User: The target is the FAD assembly factor SdhE from Gammaproteobacteria: MSQDKYDLRKIKWRSRRGMRELDQLCDNYLENYFEKAPDEEKDLYLSLLDMQDPELYALLMHKAPYPNEAIKALVLKMNPHLLED

The starting nanobody, numbered sequentially along its chain, is: QVQLQESGGGLVQAGGSLRLSCAASGNTYYLIAMGWYRQAPGKERELVASISVVGSTIYADSVKGRFTISRDNAKNTVYLQMNSLKPEDTAVYYCAAGTTALRRRPGGRGRGYVYWGQGTQVTVSS

The predicted pose of the binder on its target:
Amino acid sequence: MSQDKYDLRKIKWRSRRGMRELDQLCDNYLENYFEKAPDEEKDLYLSLLDMQDPELYALLMHKAPYPNEAIKALVLKMNPHLLED
Amino acid sequence: QVQLQESGGGLVQAGGSLRLSCAASGNTYYLIAMGWYRQAPGKERELVASISVVGSTIYADSVKGRFTISRDNAKNTVYLQMNSLKPEDTAVYYCAAGTTALRRRPGGRGRGYVYWGQGTQVTVSS
Repeated sequence: MSQDKYDLRKIKWRSRRGMRELDQLCDNYLENYFEKAPDEEKDLYLSLLDMQDPELYALLMHKAPYPNEAIKALVLKMNPHLLED
Repeated sequence: QVQLQESGGGLVQAGGSLRLSCAASGNTYYLIAMGWYRQAPGKERELVASISVVGSTIYADSVKGRFTISRDNAKNTVYLQMNSLKPEDTAVYYCAAGTTALRRRPGGRGRGYVYWGQGTQVTVSS
């Protein structure tokens, strides 16, 4: 159960949104951070994949307030351009 | 593991108001939606209102304009303000919190998990 939960091939499939901006952010996270992340961060990423595209876009582009520190930390890993402000 | 604690139910006359509260505790960091379902005797449990972590709201058509859902992120608490109550609103109201979006009918296909409160009775008398 837990090993299947973090199957990278299945997660890559789920991560394809069909929006260029979202796909780039998800690809960057999966390539550079996901496999090394703690289980809690992996679980949070998987939860974000269940959001609808407009809500996920608003979160990842910081068009909405961060609801908690864990989401903020993950968003900054996925979209490091937010740090260049 | 998430625990949900509801409060605020009771008996009220038609036209009155009630405010439900639901506090989440435990490992709440991966919850992306919270909301309220209700179940009247002999009926299926149905979504009343939900709110996402970015503030997007969904309401059942039967409560739109009368009920307002809101969230206090600092307290991990969701509220349901119920105005202009009708006898048809009588039900057990259940708080729900999901690692996935809350669906109109609870029932599980797919990914993620939904945690449930124990329910609070709302009775609207004519």

Advisor: All structures and binding effects discussed here are computed predictions rather than experimental measurements.

User: What does Ala101Leu/Gly112Phe do? Both original CDR3 residues only graze target Asp50.

Advisor: This variant is expected to be a much weaker binder than the start. It has no reliable placement on the target, perhaps because two bulky hydrophobic groups fit poorly beside a carboxylate.

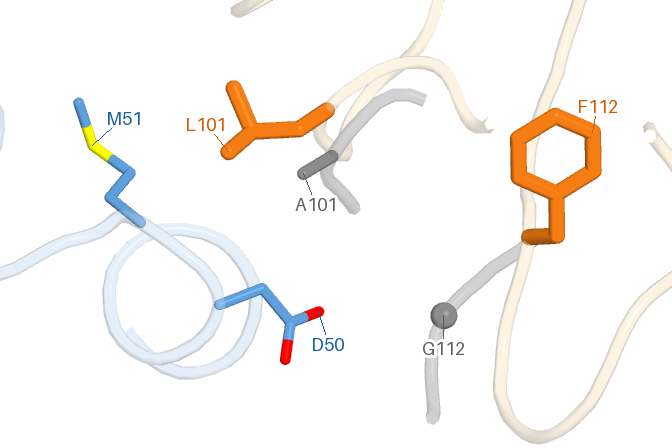
Ala101Leu/Gly112Phe near target Asp50 and Met51, with old side chains gray, new ones orange and target residues blue. Throughout, dashed lines are the polar contacts of just the one model drawn; the description keeps to bonds found in a majority of the models.

User: And Tyr29Leu/Val54Lys? In CDR1, Tyr29 rests against target Glu40; in CDR2, Val54 meets target Met51, Glu55, Leu59 and Ala64.

Advisor: A far weaker binder is expected, with no dependable pose. Lysine may put a charge into a largely hydrophobic patch, though losing the tyrosine could also matter.

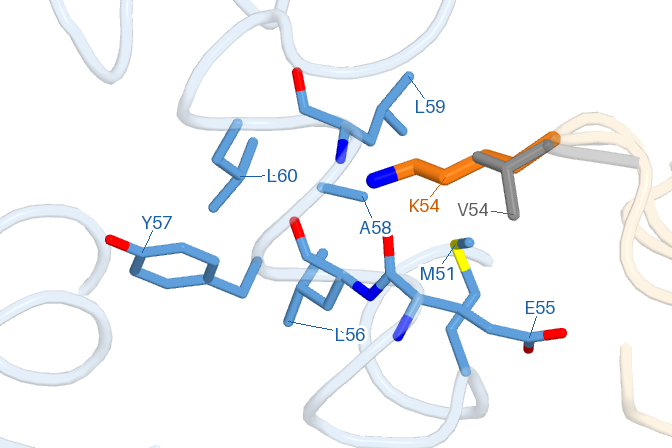
Val54Lys laid onto the earlier pose, near target Met51, Glu55 and Leu59.

User: What about Tyr29Phe/Ala101Phe, at the positions beside target Glu40 and Asp50?

Advisor: It too is expected to be a much weaker binder, and its position is uncertain. Either the missing hydroxyl at 29 or the added ring at 101 could be responsible.

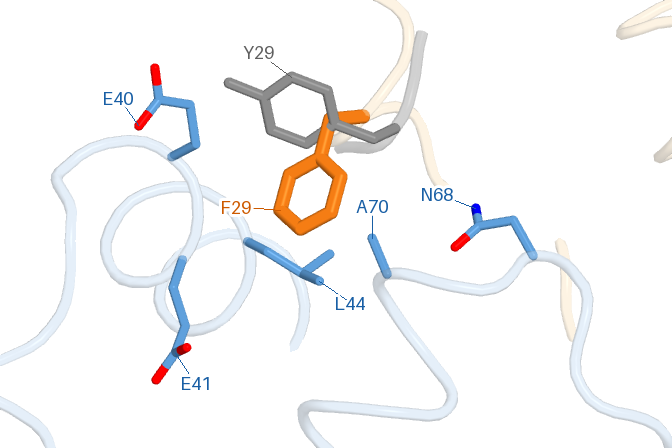
Tyr29Phe laid onto the earlier pose, near target Glu40, Leu44 and Asn68.

User: How does Ser56Tyr/Ala101Arg fare? Ser56 in CDR2 hydrogen-bonds to target Glu55, while Ala101 skims target Asp50.

Advisor: This is expected to be a stronger binder and becomes the best design so far. Tyr56 lies against target Glu55, and Arg101 reaches target Gln52, although binder residues 52 and 56 both lose their hydrogen bonds to Glu55. Broader contact and a positive charge near acidic residues may compensate, but neither replacement can be credited alone.

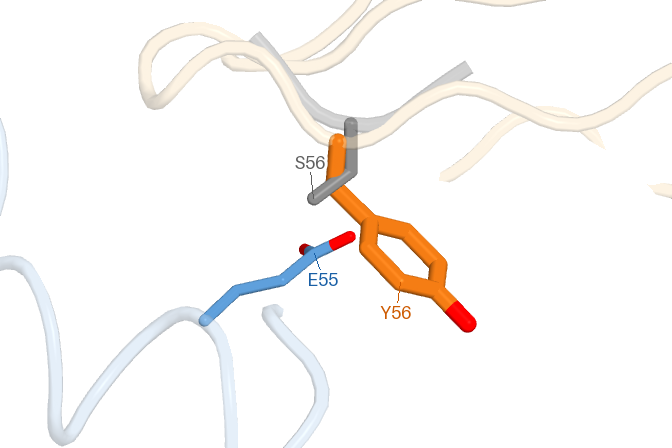
Ser56Tyr beside target Glu55.

User: What of Tyr30Ile/Ser52Leu? Tyr30 in CDR1 touches target Asp43 and Leu44, and its backbone hydrogen-bonds to target Ser47. Ser52 in CDR2 now just brushes target Glu55.

Advisor: Expect a much weaker binder than the best design so far. No clear pose emerges, possibly because both replacements put purely hydrophobic side chains beside polar groups.

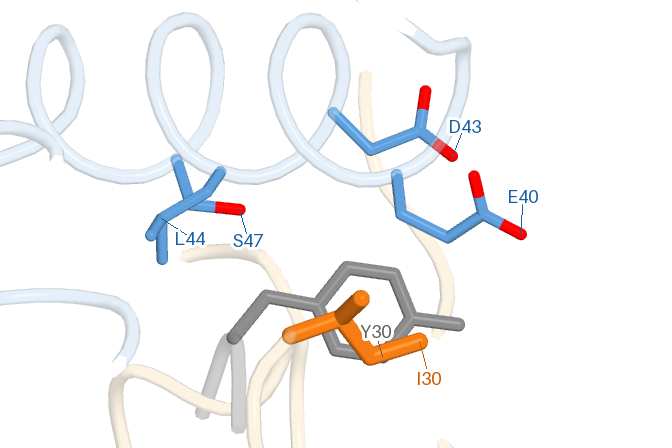
Tyr30Ile near target Glu40, Asp43, Leu44 and Ser47.

User: And Arg111His? This CDR3 arginine lies against target Arg14, a like charge.

Advisor: The variant is expected to be a comparable binder and is not kept. His111 still touches target Arg14 and hydrogen-bonds to target Asp50. Easing the repulsion brings no evident gain, which the contacts do not explain.

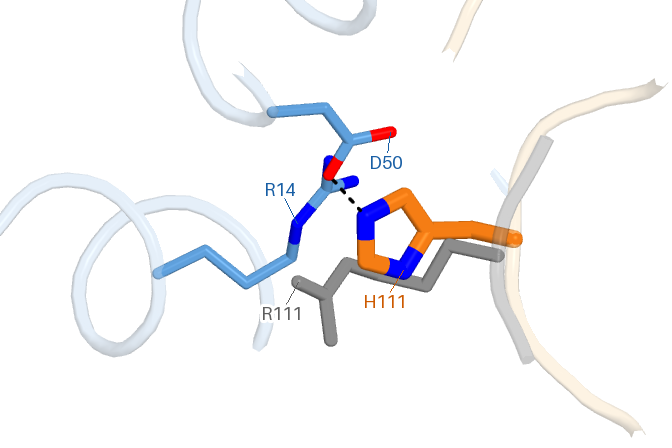
Arg111His near target Arg14 and Asp50.

User: What happens with Val53Ile/Arg103Gly? Val53 in CDR2 touches target Pro67, and Arg103 in CDR3 has no lasting target contact.

Advisor: A stronger binder is expected, making this the best design so far. Ile53 spans target Met51 and Pro67, Gly103 makes no steady contact, and binder Arg101 now leans on target Asp50. The extra carbon may fill a hydrophobic gap, though glycine could also help by letting the loop adjust.

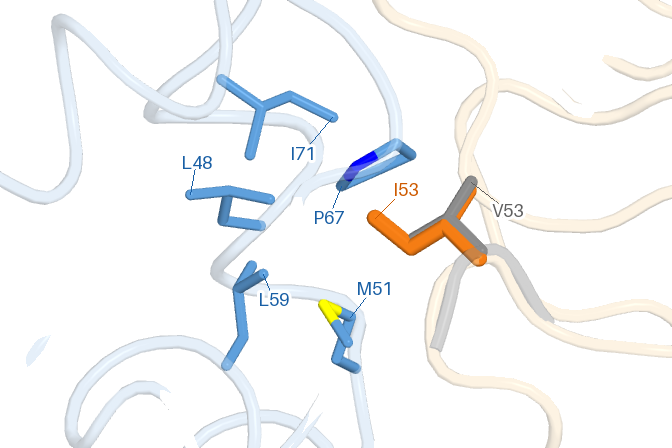
Val53Ile among target Leu48, Met51, Leu59, Pro67 and Ile71.

User: How about Tyr30Val/Ile32Met? Tyr30 still meets target Asp43, Leu44 and Ser47, and its CDR1 neighbor Ile32 sits against target Ser47, Asp50 and Met51.

Advisor: This pair is expected to make a far weaker binder, with no settled pose. Flexible methionine may fit less well than compact isoleucine, or valine may be too nonpolar for position 30.

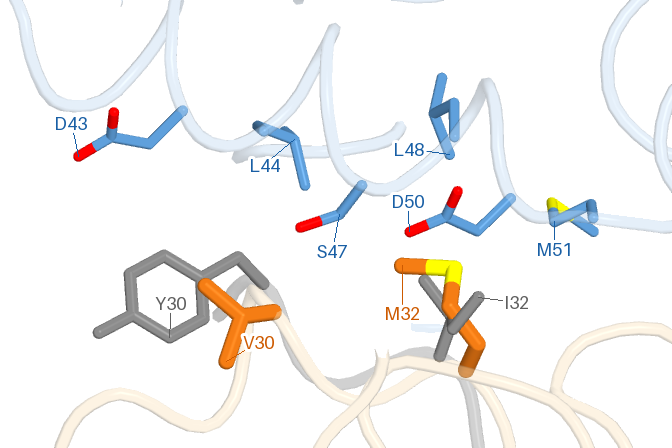
Tyr30Val/Ile32Met near target Asp43, Leu44, Ser47, Asp50 and Met51.

User: What does Arg101Lys do? Arg101 hydrogen-bonds to the backbone of target Asp50 and lies along target Asp50, Met51 and Gln52.

Advisor: It is expected to be a much weaker binder. Lys101 only grazes target Asp50 and Gln52, and the hydrogen bond is gone. Since the charge is unchanged, arginine's flat guanidinium group, with its several hydrogen-bond donors, probably matters.

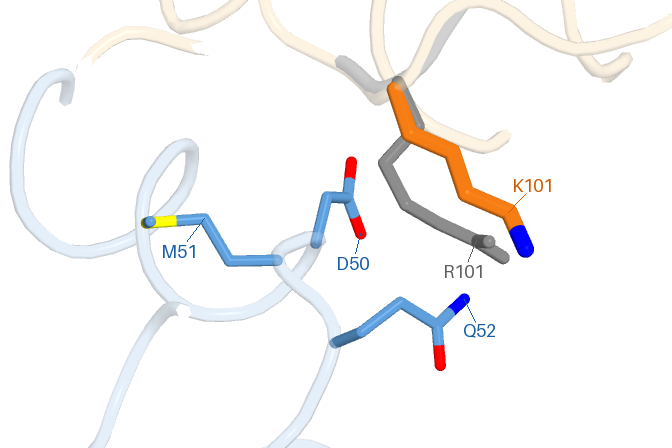
Arg101Lys near target Asp50, Met51 and Gln52.

User: And Arg101Tyr, replacing the same arginine along target residues 50 to 52?

Advisor: Again, a far weaker binder is expected. Tyr101 retains contact only with target Gln52, suggesting that a large, flat side chain is not enough without arginine's hydrogen bonding and charge.

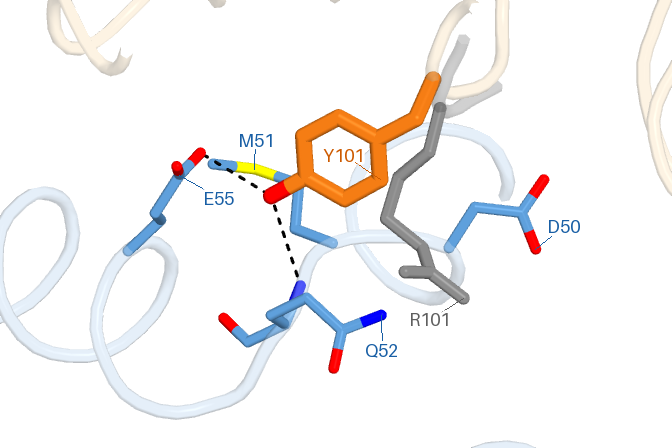
Arg101Tyr near target Asp50, Met51, Gln52 and Glu55.

User: What about Thr100Tyr/Gly112Asp in CDR3? Thr100 touches and hydrogen-bonds to target Asp50, and the backbone of Gly112 now bonds to it too.

Advisor: The variant is expected to be a much weaker binder and cannot be placed reliably. Tyrosine may be too large to preserve threonine's bond, while aspartate may repel target Asp50.

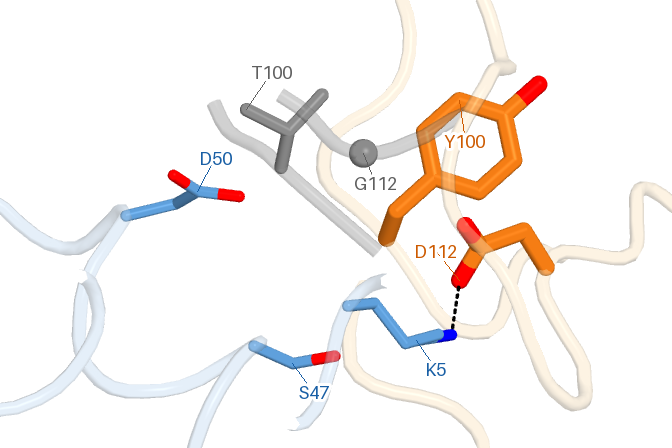
Thr100Tyr/Gly112Asp near target Lys5, Ser47 and Asp50.

User: How does Tyr29Asp/Thr99Asp compare? Tyr29 contacts target Glu40 and Ala70, and the backbone of Thr99 in CDR3 hydrogen-bonds to target Ser47.

Advisor: Expect a far weaker binder, with its pose unresolved. Two added negative charges probably suit this acidic surface poorly, and the ring at 29 is lost as well.

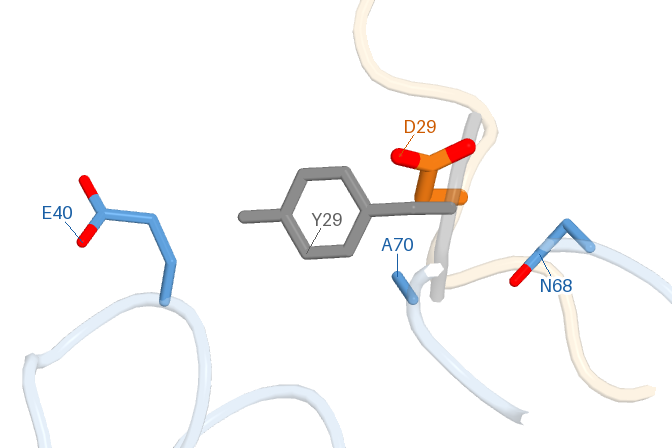
Tyr29Asp near target Glu40, Asn68 and Ala70.

User: And Tyr56Asp/Arg101Asn? Tyr56 rests on target Glu55, and Arg101 covers target Asp50, Met51 and Gln52.

Advisor: This is expected to be a much weaker binder. Asp56 brings a like charge against target Glu55. Asn101 keeps the hydrogen bond to the target Asp50 backbone but loses the broader contact, and binder Tyr30 leaves target Leu44. In CDR3, Arg104 gains a salt bridge to target Glu55, the Arg105 backbone bonds to target Gln52, and Pro106 touches target Asp50. These gains apparently cannot offset the repulsion and lost packing.

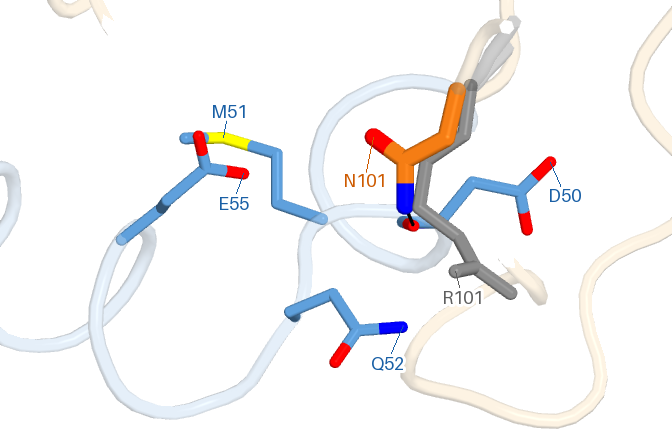
Arg101Asn near target Asp50, Met51, Gln52 and Glu55.

User: What of Tyr30Asn? The tyrosine touches target Asp43 and Leu44 and bonds to target Ser47 through its backbone.

Advisor: It is expected to be a stronger binder and is now the best design so far. Asn30 keeps contact with target Leu44 and hydrogen-bonds to target Ser47 with its side chain. Binder Tyr29 gains target Leu44, while binder Val54 loses target Met51. A small amide probably suits Ser47 and may let CDR1 settle closer.

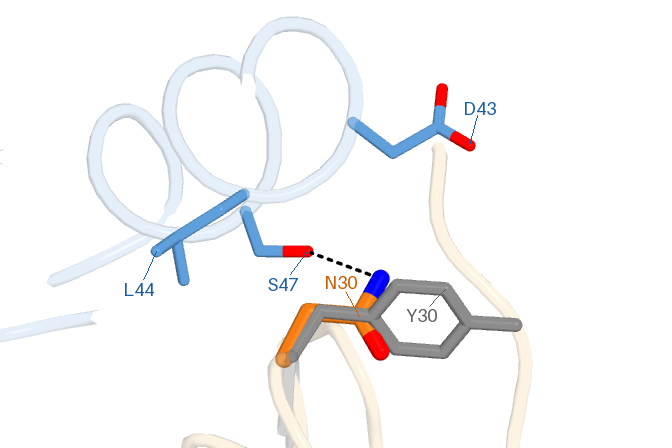
Tyr30Asn near target Asp43, Leu44 and Ser47.

User: And Ala33Ser, at a CDR1 position without steady target contact?

Advisor: An equally strong binder is expected, roughly, so alanine stays. Ser33 also makes no steady contact. Target Met51 trades binder Ile53 for Val54, and the binder Arg111 backbone loses a hydrogen bond to target Asp50, seemingly with little net effect.

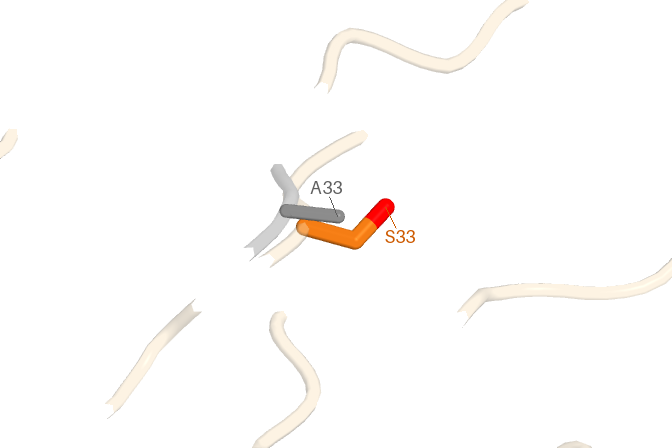
Ala33Ser, with no target residue close enough to draw.

User: What does Ile53Thr do? Ile53 nestles against target Met51 and Pro67.

Advisor: This variant is expected to be a much weaker binder, lacking a trustworthy pose. Threonine resembles the earlier valine in shape, so its polar hydroxyl is the likely problem in this hydrophobic spot.

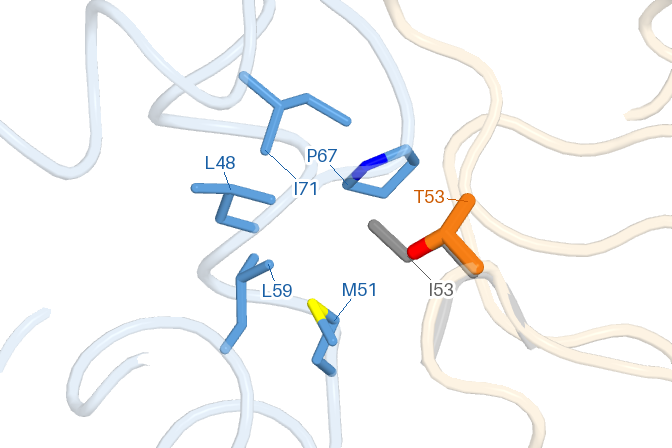
Ile53Thr laid onto the earlier pose, near target Leu48, Met51, Leu59, Pro67 and Ile71.

User: How about Ile58Tyr/Val114Ile, in CDR2 and CDR3? Neither original residue steadily touches the target.

Advisor: It is expected to be a similar binder and is not carried forward. Both new side chains stay off the interface, which probably explains the result, although hydrogen bonds from binder Ser52 to target Glu55 and from the binder Arg111 backbone to target Asp50 disappear.

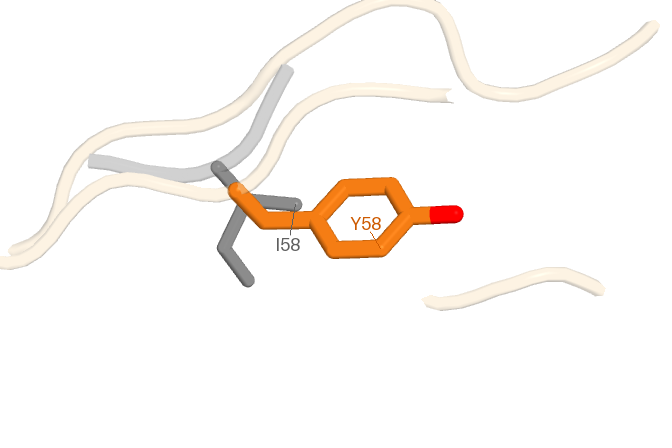
Ile58Tyr, with no target residue close enough to draw.

User: Which design is best overall?

Advisor: The one carrying Tyr30Asn/Val53Ile/Ser56Tyr/Ala101Arg/Arg103Gly is expected to be a much stronger binder than the start, with moderate confidence in its modelled interface: QVQLQESGGGLVQAGGSLRLSCAASGNTYNLIAMGWYRQAPGKERELVASISIVGYTIYADSVKGRFTISRDNAKNTVYLQMNSLKPEDTAVYYCAAGTTRLGRRPGGRGRGYVYWGQGTQVTVSS

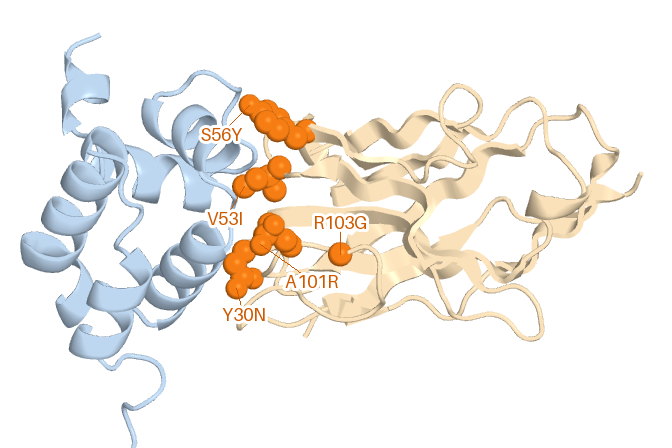
The final complex, with the target pale blue, the binder pale orange and side chains that differ from the start as orange spheres.

User: What does this target want from a binder?

Advisor: The predictions favor polar partners around target Ser47 and Asp50, and hydrophobic ones against target Met51, Leu59 and Pro67. Single replacements give the clearest evidence: the binder does best with a small amide, asparagine, at 30, a nonpolar residue such as isoleucine at 53, and arginine rather than lysine or tyrosine at 101.

With less certainty, they favor keeping binder Tyr29 against target Glu40 and Leu44, Ile32 against target residues 47, 50 and 51, and Val54 against target Leu59 and Ala64. Binder Ser52 and Tyr56 meet target Glu55, the Thr99 backbone bonds to target Ser47, and Thr100 bonds to target Asp50. The replacements tried at binder positions 33, 58, 111 and 114 make little difference.

The predictions disfavor acidic side chains facing target Glu40, Asp50 or Glu55, bulky hydrophobic groups crowding target Asp50, and polar or charged replacements at binder positions 53 and 54.